# Side-chain replacements in a minibinder for a hemicentin-1-like protein

The target is a hemicentin-1-like von Willebrand factor A domain-containing protein from Protostomia.

Target sequence: SSLAFVFDTTGSMGNDLKQVREGAQKIFDAVQRRKDKAINNYVFVPFNDPGVGPAIVTTDTTYFQQVLQNVQVHGGGDCPELCLTGIKTALDRAYPNSFLYVFTDASAKDVHLLSEVLNLIQTKQCQVVVFVLTGDCNNPQDPRFMAYFEIASTSGGQVFNLQKGQVNKV

Starting binder sequence: SRELRRAIREARRYARNDPRAQRFLDRLQRYVDENEGEDIELTDEEVDDLLEIAMQLETLPQHIIAEIIFALLRIRRQ

Backbone model:
């Protein structure tokens, strides 16, 4: 199986980037400690408004950790992002029975890919967990946001909403 | 604390035969219960200790561990 991280690298993620990098590192560390599951390789897929990737696929755990810790944000603009394309790219590169962790603060604009993504999930038997950072770019009533729930549900994963960091208290 | 309470509830479904996981979840539950209606305040060291324990609980599914990790990171004071 693979361990895959699909990362929204748009500028709006910048306020939470430290927490997301640390959380991704902790997930990696927890997976490395497990003796009952063999992870054969690691996949990293960044996505941003004009593009997705390049995907990084490696067996080198030191290199993969460097990739995670050096994630940068850039760009931005409109809120909906190419999250489903990112997920599809990771599913295409991952081994069967893999684990995908997705980090985004926005709904997907590429929801036309939903059927294809769900088919890949079923074919490869992968679990997809989506962490959504609450903010101005996600609306739970938006059908483009609902795609995340269907992806998680079909894969036996979950969607977790995380509040953005406590920069200003109200 | 809602996120942590959810994480504890979900994790218990998988901790039935693991006393180490049960003790950990009981410890988290005490923090939630003692701070009902308020933000949980733990030192960075306390959060780091809890994270280290969570990452060793191999009987819990990976997605459950991930949920606990982020619930704890959200609590961390800088």
């Amino acid at each position: 199986s693979s361990l895959a991280f699909v990362f929204d690298t748009t500028g709006s993620m910048g306020n939470d980037l430290k927490q997301v990098r640390e959380g991704a590192q902790k997930i990696f560390d927890a997976v490395q400690r497990r003796k009952d599951k063999a992870i054969n390789n690691y996949v990293f897929v960044p996505f941003n408004d004009p593009g997705v990737g390049p995907a990084i696929v490696t067996t080198d755990t030191t290199y993969f950790q460097q990739v995670l810790q050096n994630v940068q944000v850039h760009g931005g603009g409109d809120c909906p992002e190419l999250c489903l394309t990112g997920i599809k790219t990771a599913l295409d590169r991952a081994y069967p029975n893999s684990f995908l962790y997705v980090f985004t603060d926005a709904s997907a604009k590429d929801v036309h890919l939903l059927s294809e993504v769900l088919n890949l999930i079923q074919t490869k038997q992968c679990q997809v967990v989506v962490f959504v950072l609450t903010g101005d770019c996600n609306n739970p009533q938006d059908p483009r946001f609902m795609a995340y729930f269907e992806i998680a549900s079909t894969s036996g994963g979950q969607v977790f909403n995380l509040q953005k960091g406590q920069v200003n208290k109200v | 604390s809602r996120e942590l309470r959810r994480a504890i509830r979900e994790a218990r479904r998988y901790a039935r035969n693991d006393p180490r996981a049960q003790r950990f979840l009981d410890r988290l539950q005490r923090y939630v219960d003692e701070n009902e209606g308020e933000d949980i305040e733990l030192t960075d060291e306390e959060v780091d200790d809890l994270l280290e324990i969570a990452m060793q609980l191999e009987t819990l599914p990976q997605h459950i561990i991930a949920e606990i990790i982020f619930a704890l990171l959200r609590i961390r004071r800088q």

All structures and binding effects here are computed predictions, with no experimental measurement behind them.

## Design 1: M55I and I65V

Two replacements are made to the binder: M55I and I65V. The predicted outcome for binding is an improvement. In helix 3, I55 keeps methionine's contacts with target A30 and R33, while binder L51 takes over against target K26. Binder Q56 meets target R33 as E52 loses its salt bridge there. Position 65 stays peripheral, though neither replacement can be credited alone. Both enter the parent sequence.

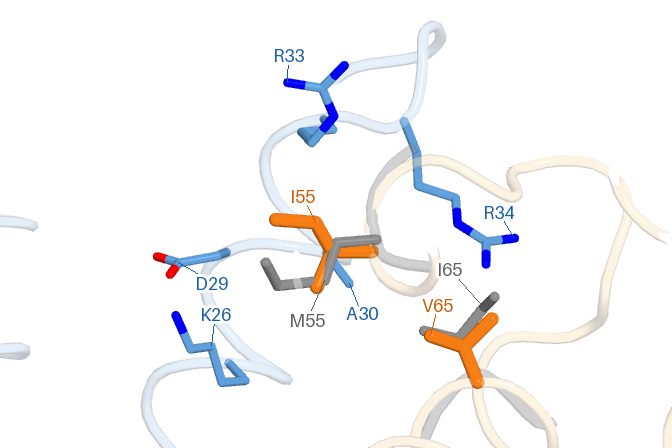
M55I and I65V near target K26, A30, R33 and R34, with old side chains gray, new ones orange and target residues blue. Each close-up shows one of several predicted models, with close polar atoms joined by dashes; a bond that most other predictions lack is treated as absent in the text.

## Design 2: E10K and I55V

With E10K and I55V in place, predicted binding falls sharply. V55 still rests on target A30 and R33 and adds K26, while position 10 only grazes target Q158 with either charge. These contacts do not explain the loss, and the parent sequence stands.

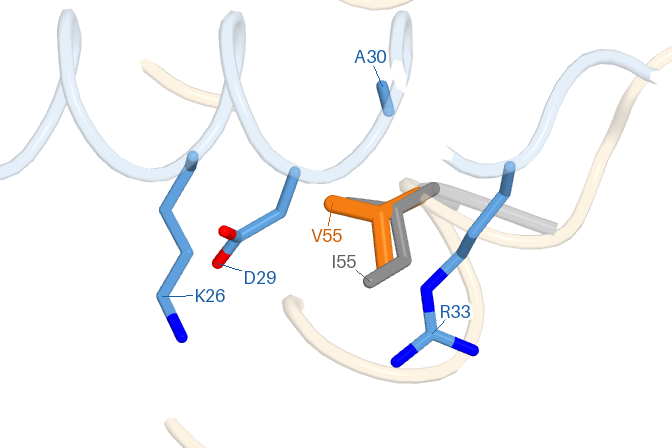
I55V beside target K26, A30 and R33.

## Design 3: Q62P and F70M

Where Q62P and F70M are made, modelled affinity is roughly preserved. Proline gives up contacts with target V31 and F99 and a hydrogen bond to Y101. Methionine retains phenylalanine's hydrophobic partners, target F103, F131 and L162, which may explain the tolerance. Neither replacement is carried forward.

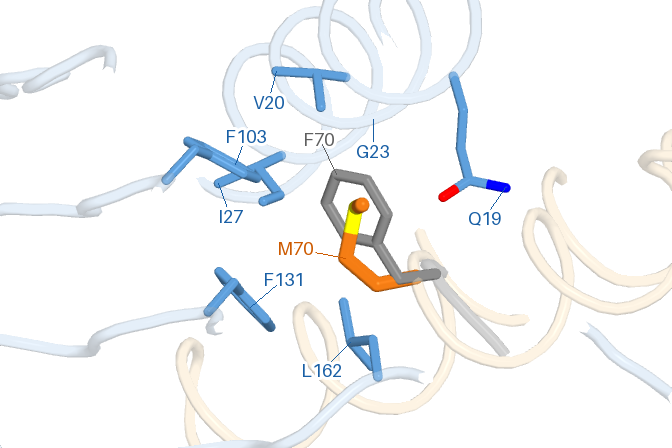
F70M among target G23, F103, F131 and L162.

## Design 4: I55L and Q62N

Put simply, I55L and Q62N are expected to make this binder stick less tightly. Leucine covers much the same surface as isoleucine. The shorter N62 hydrogen-bonds to target R34 but no longer reaches V31, F99 or Y101. Design 3 tolerates similar losses, so the cause is uncertain. Both are dropped.

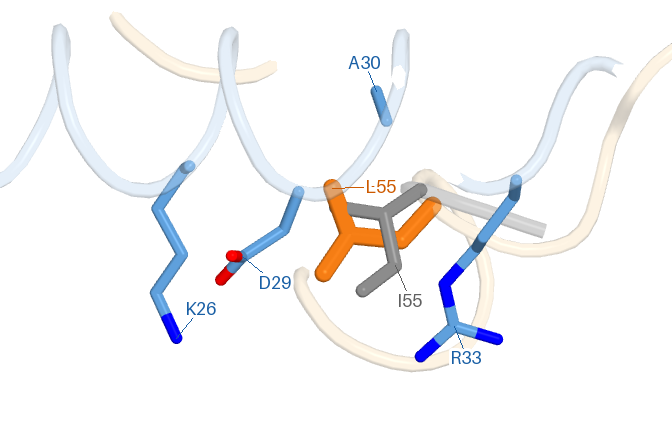
I55L beside target K26, A30 and R33.

## Design 5: R6K and P61A

The binder receives R6K and P61A, and the computed outcome is a steep decline. In helix 1, lysine loses arginine's contact with target F160, perhaps because it lacks a flat guanidinium group to lay against the ring. Binder E3 also loses its hydrogen bond to the target Q163 backbone. Removing proline may additionally loosen the loop before helix 4. Neither is kept.

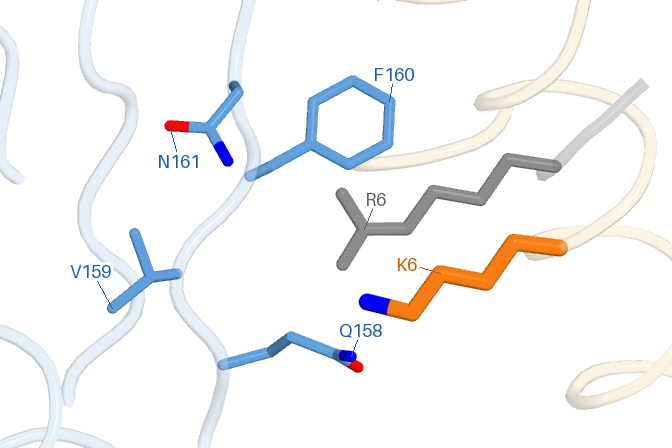
R6K near target Q158 and F160.

## Design 6: R6E and A66I

With R6E and A66I in place, predicted binding falls far, and no reliable bound arrangement emerges. In the parent sequence, which is retained, A66 nestles against target I27 and F131, where isoleucine may not fit. Reversing the charge of binder R6 could also contribute.

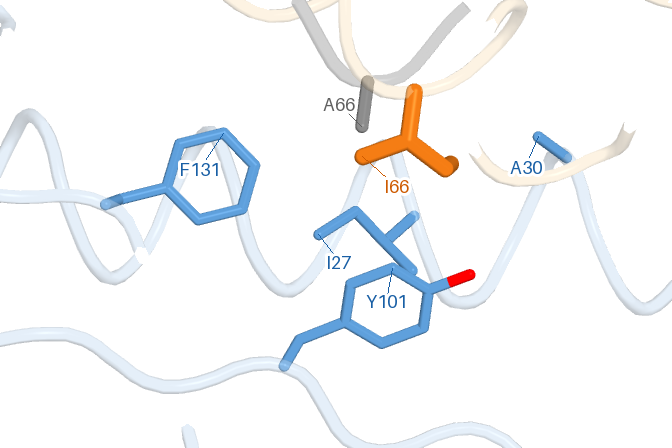
A66I near target I27, Y101 and F131.

## Design 7: H63R and F70M

Where H63R and F70M are made, predicted affinity climbs. Histidine only skims the target, whereas the longer arginine lies against target Q127, V129 and G157. Flexible M70 keeps the hydrophobic patch of target I27, F103, F131 and L162. Design 3 also contains F70M without a gain, which points toward arginine but does not isolate it. Both join the parent sequence.

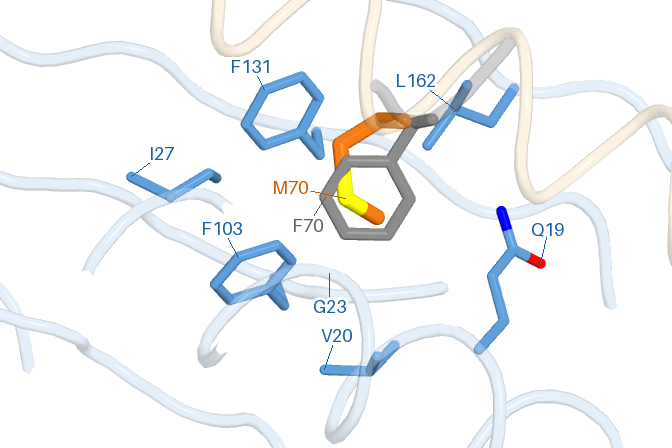
F70M among target I27, F103, F131 and L162.

## Design 8: L73T and R77I

L73T and R77I make the modelled binder stick less tightly. T73 keeps target Q19 and E22 and adds G23, while I77 hardly reaches the target. Elsewhere, binder Q62 leaves target F99. A polar group at 73 or the lost charge at 77 may be responsible. The pair is set aside.

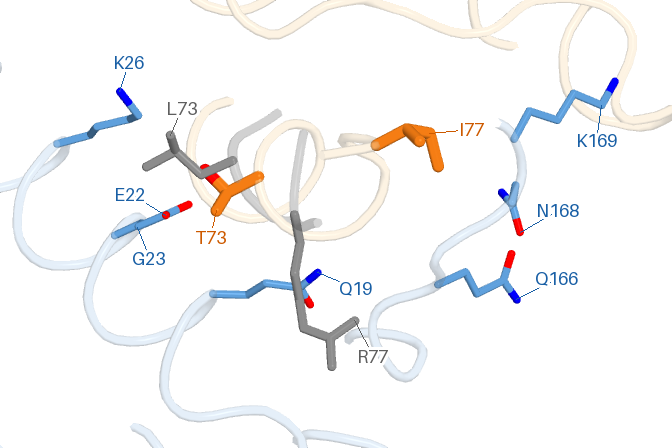
L73T and R77I near target Q19, E22, Q166 and K169, with the old binder laid onto the new pose.

## Design 9: I40V and R63W

The replacements are I40V and R63W, and the predicted outcome is a decline. Loop position 40 has no lasting target contact. Tryptophan keeps target Q127 but trades V129 and G157 for Q158 and F160, suggesting that a rigid ring follows this surface less well than arginine does. The parent sequence stands.

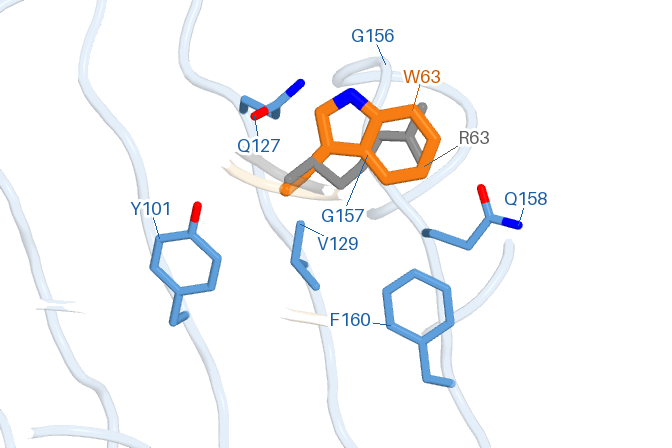
R63W near target Q127, V129, Q158 and F160.

## Design 10: E41R and A66V

With E41R and A66V in place, computed binding drops steeply. Position 41 stays off the interface. V66 adds target F131 to I27 and Y101, but binder R63 comes away from target Q127 and V129. Even modest extra bulk at 66 may unseat its neighbors. Both are discarded.

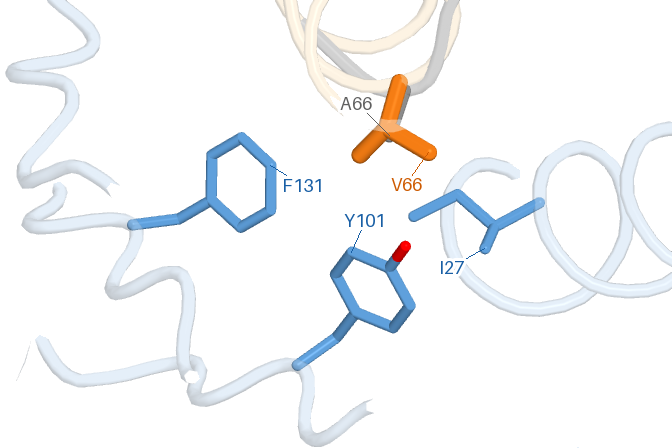
A66V against target I27, Y101 and F131.

## Design 11: L73V and R76M

Where L73V and R76M are made, expected affinity climbs. The smaller valine keeps target E22 and exchanges Q19 for G23. Binder I69 also reaches target G23, and binder I75 meets target L162, so helix 4 may be settling more snugly. M76 forfeits a salt bridge to target E22 and finds no stable partner. Both pass into the parent sequence.

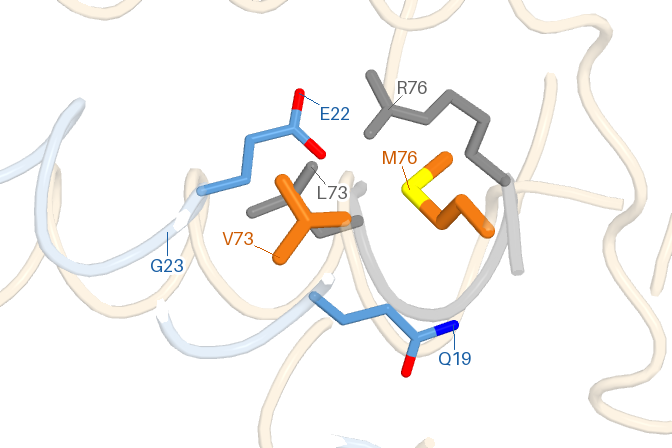
L73V and R76M near target Q19, E22 and G23.

## Design 12: Q56R and I69F

Put simply, Q56R and I69F are predicted to make this binder stick far less tightly, with no dependable placement on the target. Binder I69 fits against target G23, K26 and I27, where a ring may be too large. Arginine at 56 could also repel target R33, glutamine's former partner. Neither is kept.

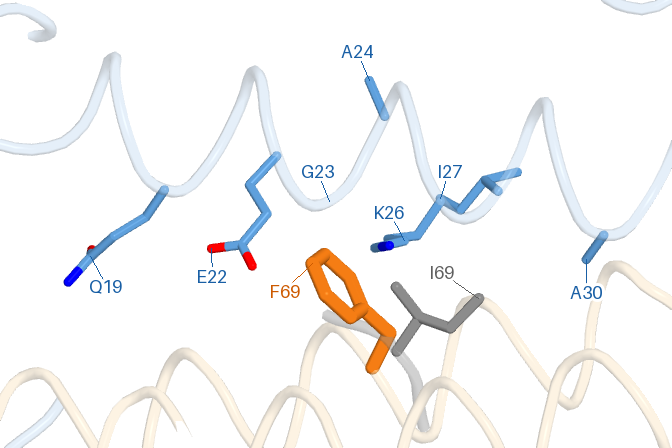
I69F near target G23, K26 and I27, with the variant laid onto the earlier pose.

## Design 13: L60I and A66D

The binder takes L60I and A66D, and the modelled outcome is a decline. I60 preserves the backbone hydrogen bond to target R34. D66 hydrogen-bonds to target Y101, but the binder shifts, and placing a charge against hydrophobic target I27 probably costs more than that bond returns. The parent sequence is unchanged.

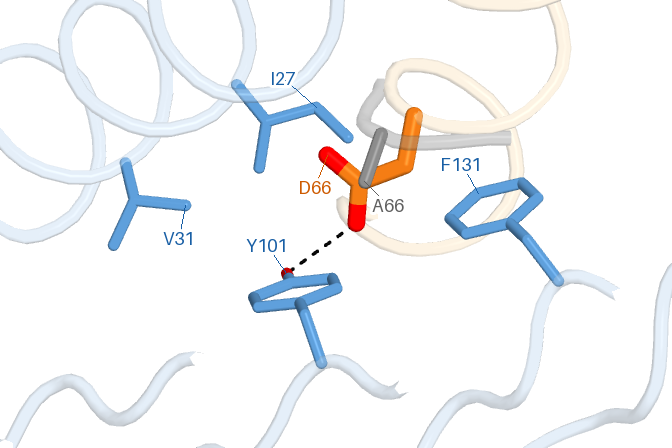
A66D near target I27, V31, Y101 and F131.

## Design 14: R77Y and Q78K

With R77Y and Q78K in place, predicted binding falls heavily. In the parent sequence, R77 forms a salt bridge with target E22 and a backbone hydrogen bond to target K164. Tyrosine lies along target K18, Q19 and E22, but its hydrogen bond to E22 may be a poor substitute for charge pairing. Position 78 remains marginal. Both are dropped.

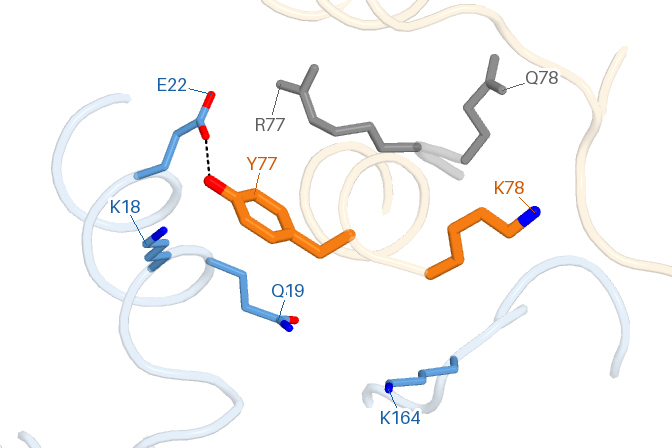
R77Y and Q78K near target K18, Q19, E22 and K164, with the old binder laid onto the new pose.

## Design 15: E67H and R77L

Where E67H and R77L are made, computed affinity plunges, and the bound arrangement becomes uncertain. Leucine cannot keep the salt bridge to target E22, and histidine may disturb the fit of binder E67 against target F131, Q158 and F160. The parent sequence stays.

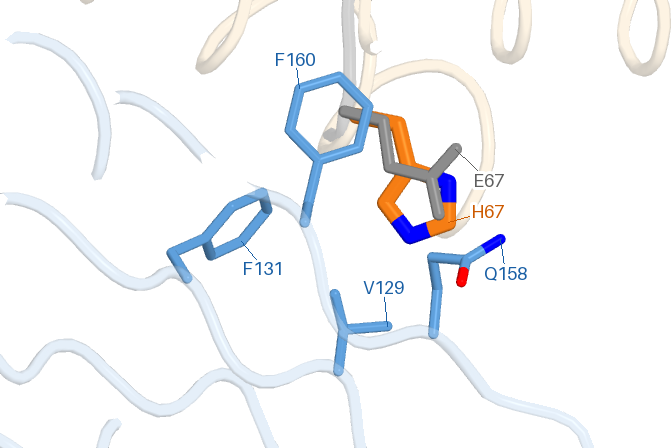
E67H near target F131, Q158 and F160, with the variant laid onto the earlier pose.

## Design 16: I55N and Q62F

I55N and Q62F are expected to make the binder stick much less tightly. N55 hydrogen-bonds to target R34 and the A30 backbone, while F62 spreads over a patch including target I27, V31 and Y101. However, the binder shifts, and its L57 loses a backbone hydrogen bond to target R34. The new contacts seem to compromise the overall fit, and neither replacement is retained.

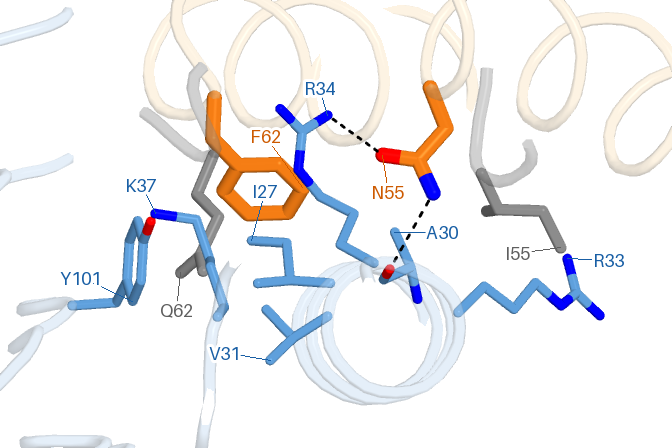
I55N and Q62F near target I27, A30, V31, R34 and Y101.

## Design 17: E38Q and E58N

Two loop replacements are made: E38Q and E58N. The predicted outcome is a large decline. Position 38 has no consistent target partner. E58 rests against target R34 and hydrogen-bonds to it through the backbone, whereas N58 merely brushes it. Losing negative charge near this basic stretch may also matter. Both are discarded.

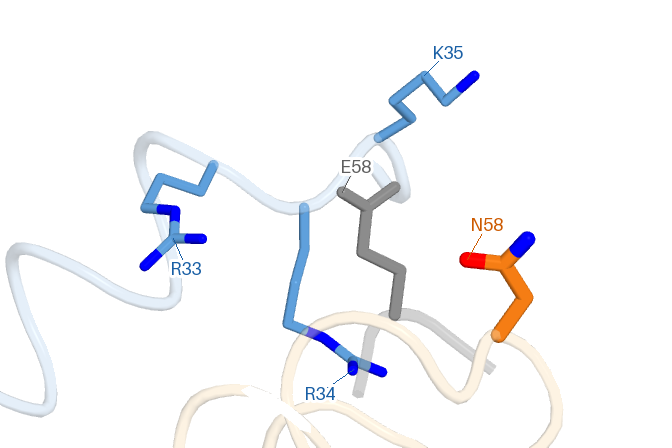
E58N beside target R33, R34 and K35.

## Design 18: Q56D and E58A

With Q56D and E58A in place, modelled binding falls sharply. D56 gains a salt bridge to target R33, and A58 keeps the backbone hydrogen bond to target R34 but no longer lies against it. Together with design 17, this suggests that the glutamate side chain itself matters. Neither is carried forward.

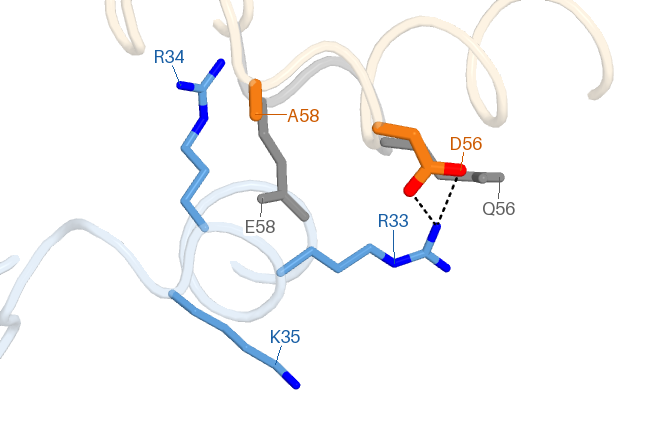
Q56D and E58A beside target R33, R34 and K35.

## The final sequence and what this target wants

Design 11 is the best overall, with predicted binding far better than the starting binder's. It carries M55I, H63R, I65V, F70M, L73V and R76M.

Final sequence: SRELRRAIREARRYARNDPRAQRFLDRLQRYVDENEGEDIELTDEEVDDLLEIAIQLETLPQRIVAEIIMALVRIMRQ

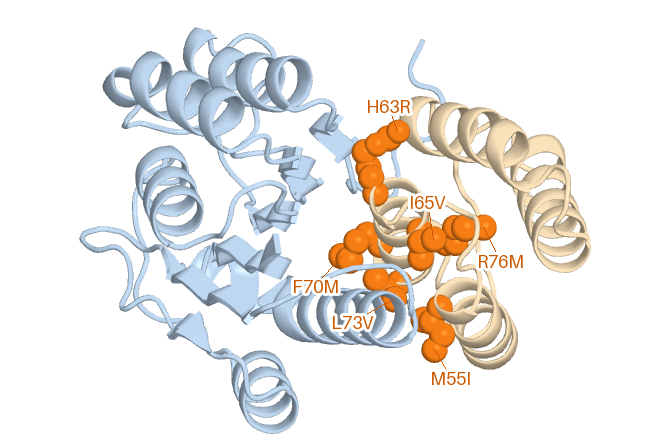
The final complex, with the target pale blue, the binder pale orange and side chains that differ from the start as orange spheres.

Because replacements come in pairs, individual preferences remain inferences. The predictions favor a closely fitting hydrophobic face on binder helix 4: tiny A66 against target I27 and Y101, aliphatic I69 and compact V73 over target G23, and methionine or phenylalanine at 70 against target F103, F131 and L162. In helix 3, they favor isoleucine at 55 against target A30 and R33.

Around this core, they favor long charged side chains: binder R63 and E67 along the target's strands, and binder R74 and R77 paired with target D16 and E22, respectively. The binder loop holds target R34 through the backbones of L57, E58 and L60, with glutamate preferred at 58.

The predictions argue against bulk or charge at 66, aromatic rings at 62, 63 or 69, and giving up binder R6, E58 or R77. They also show that an added hydrogen bond or salt bridge need not help when existing contacts are lost in exchange.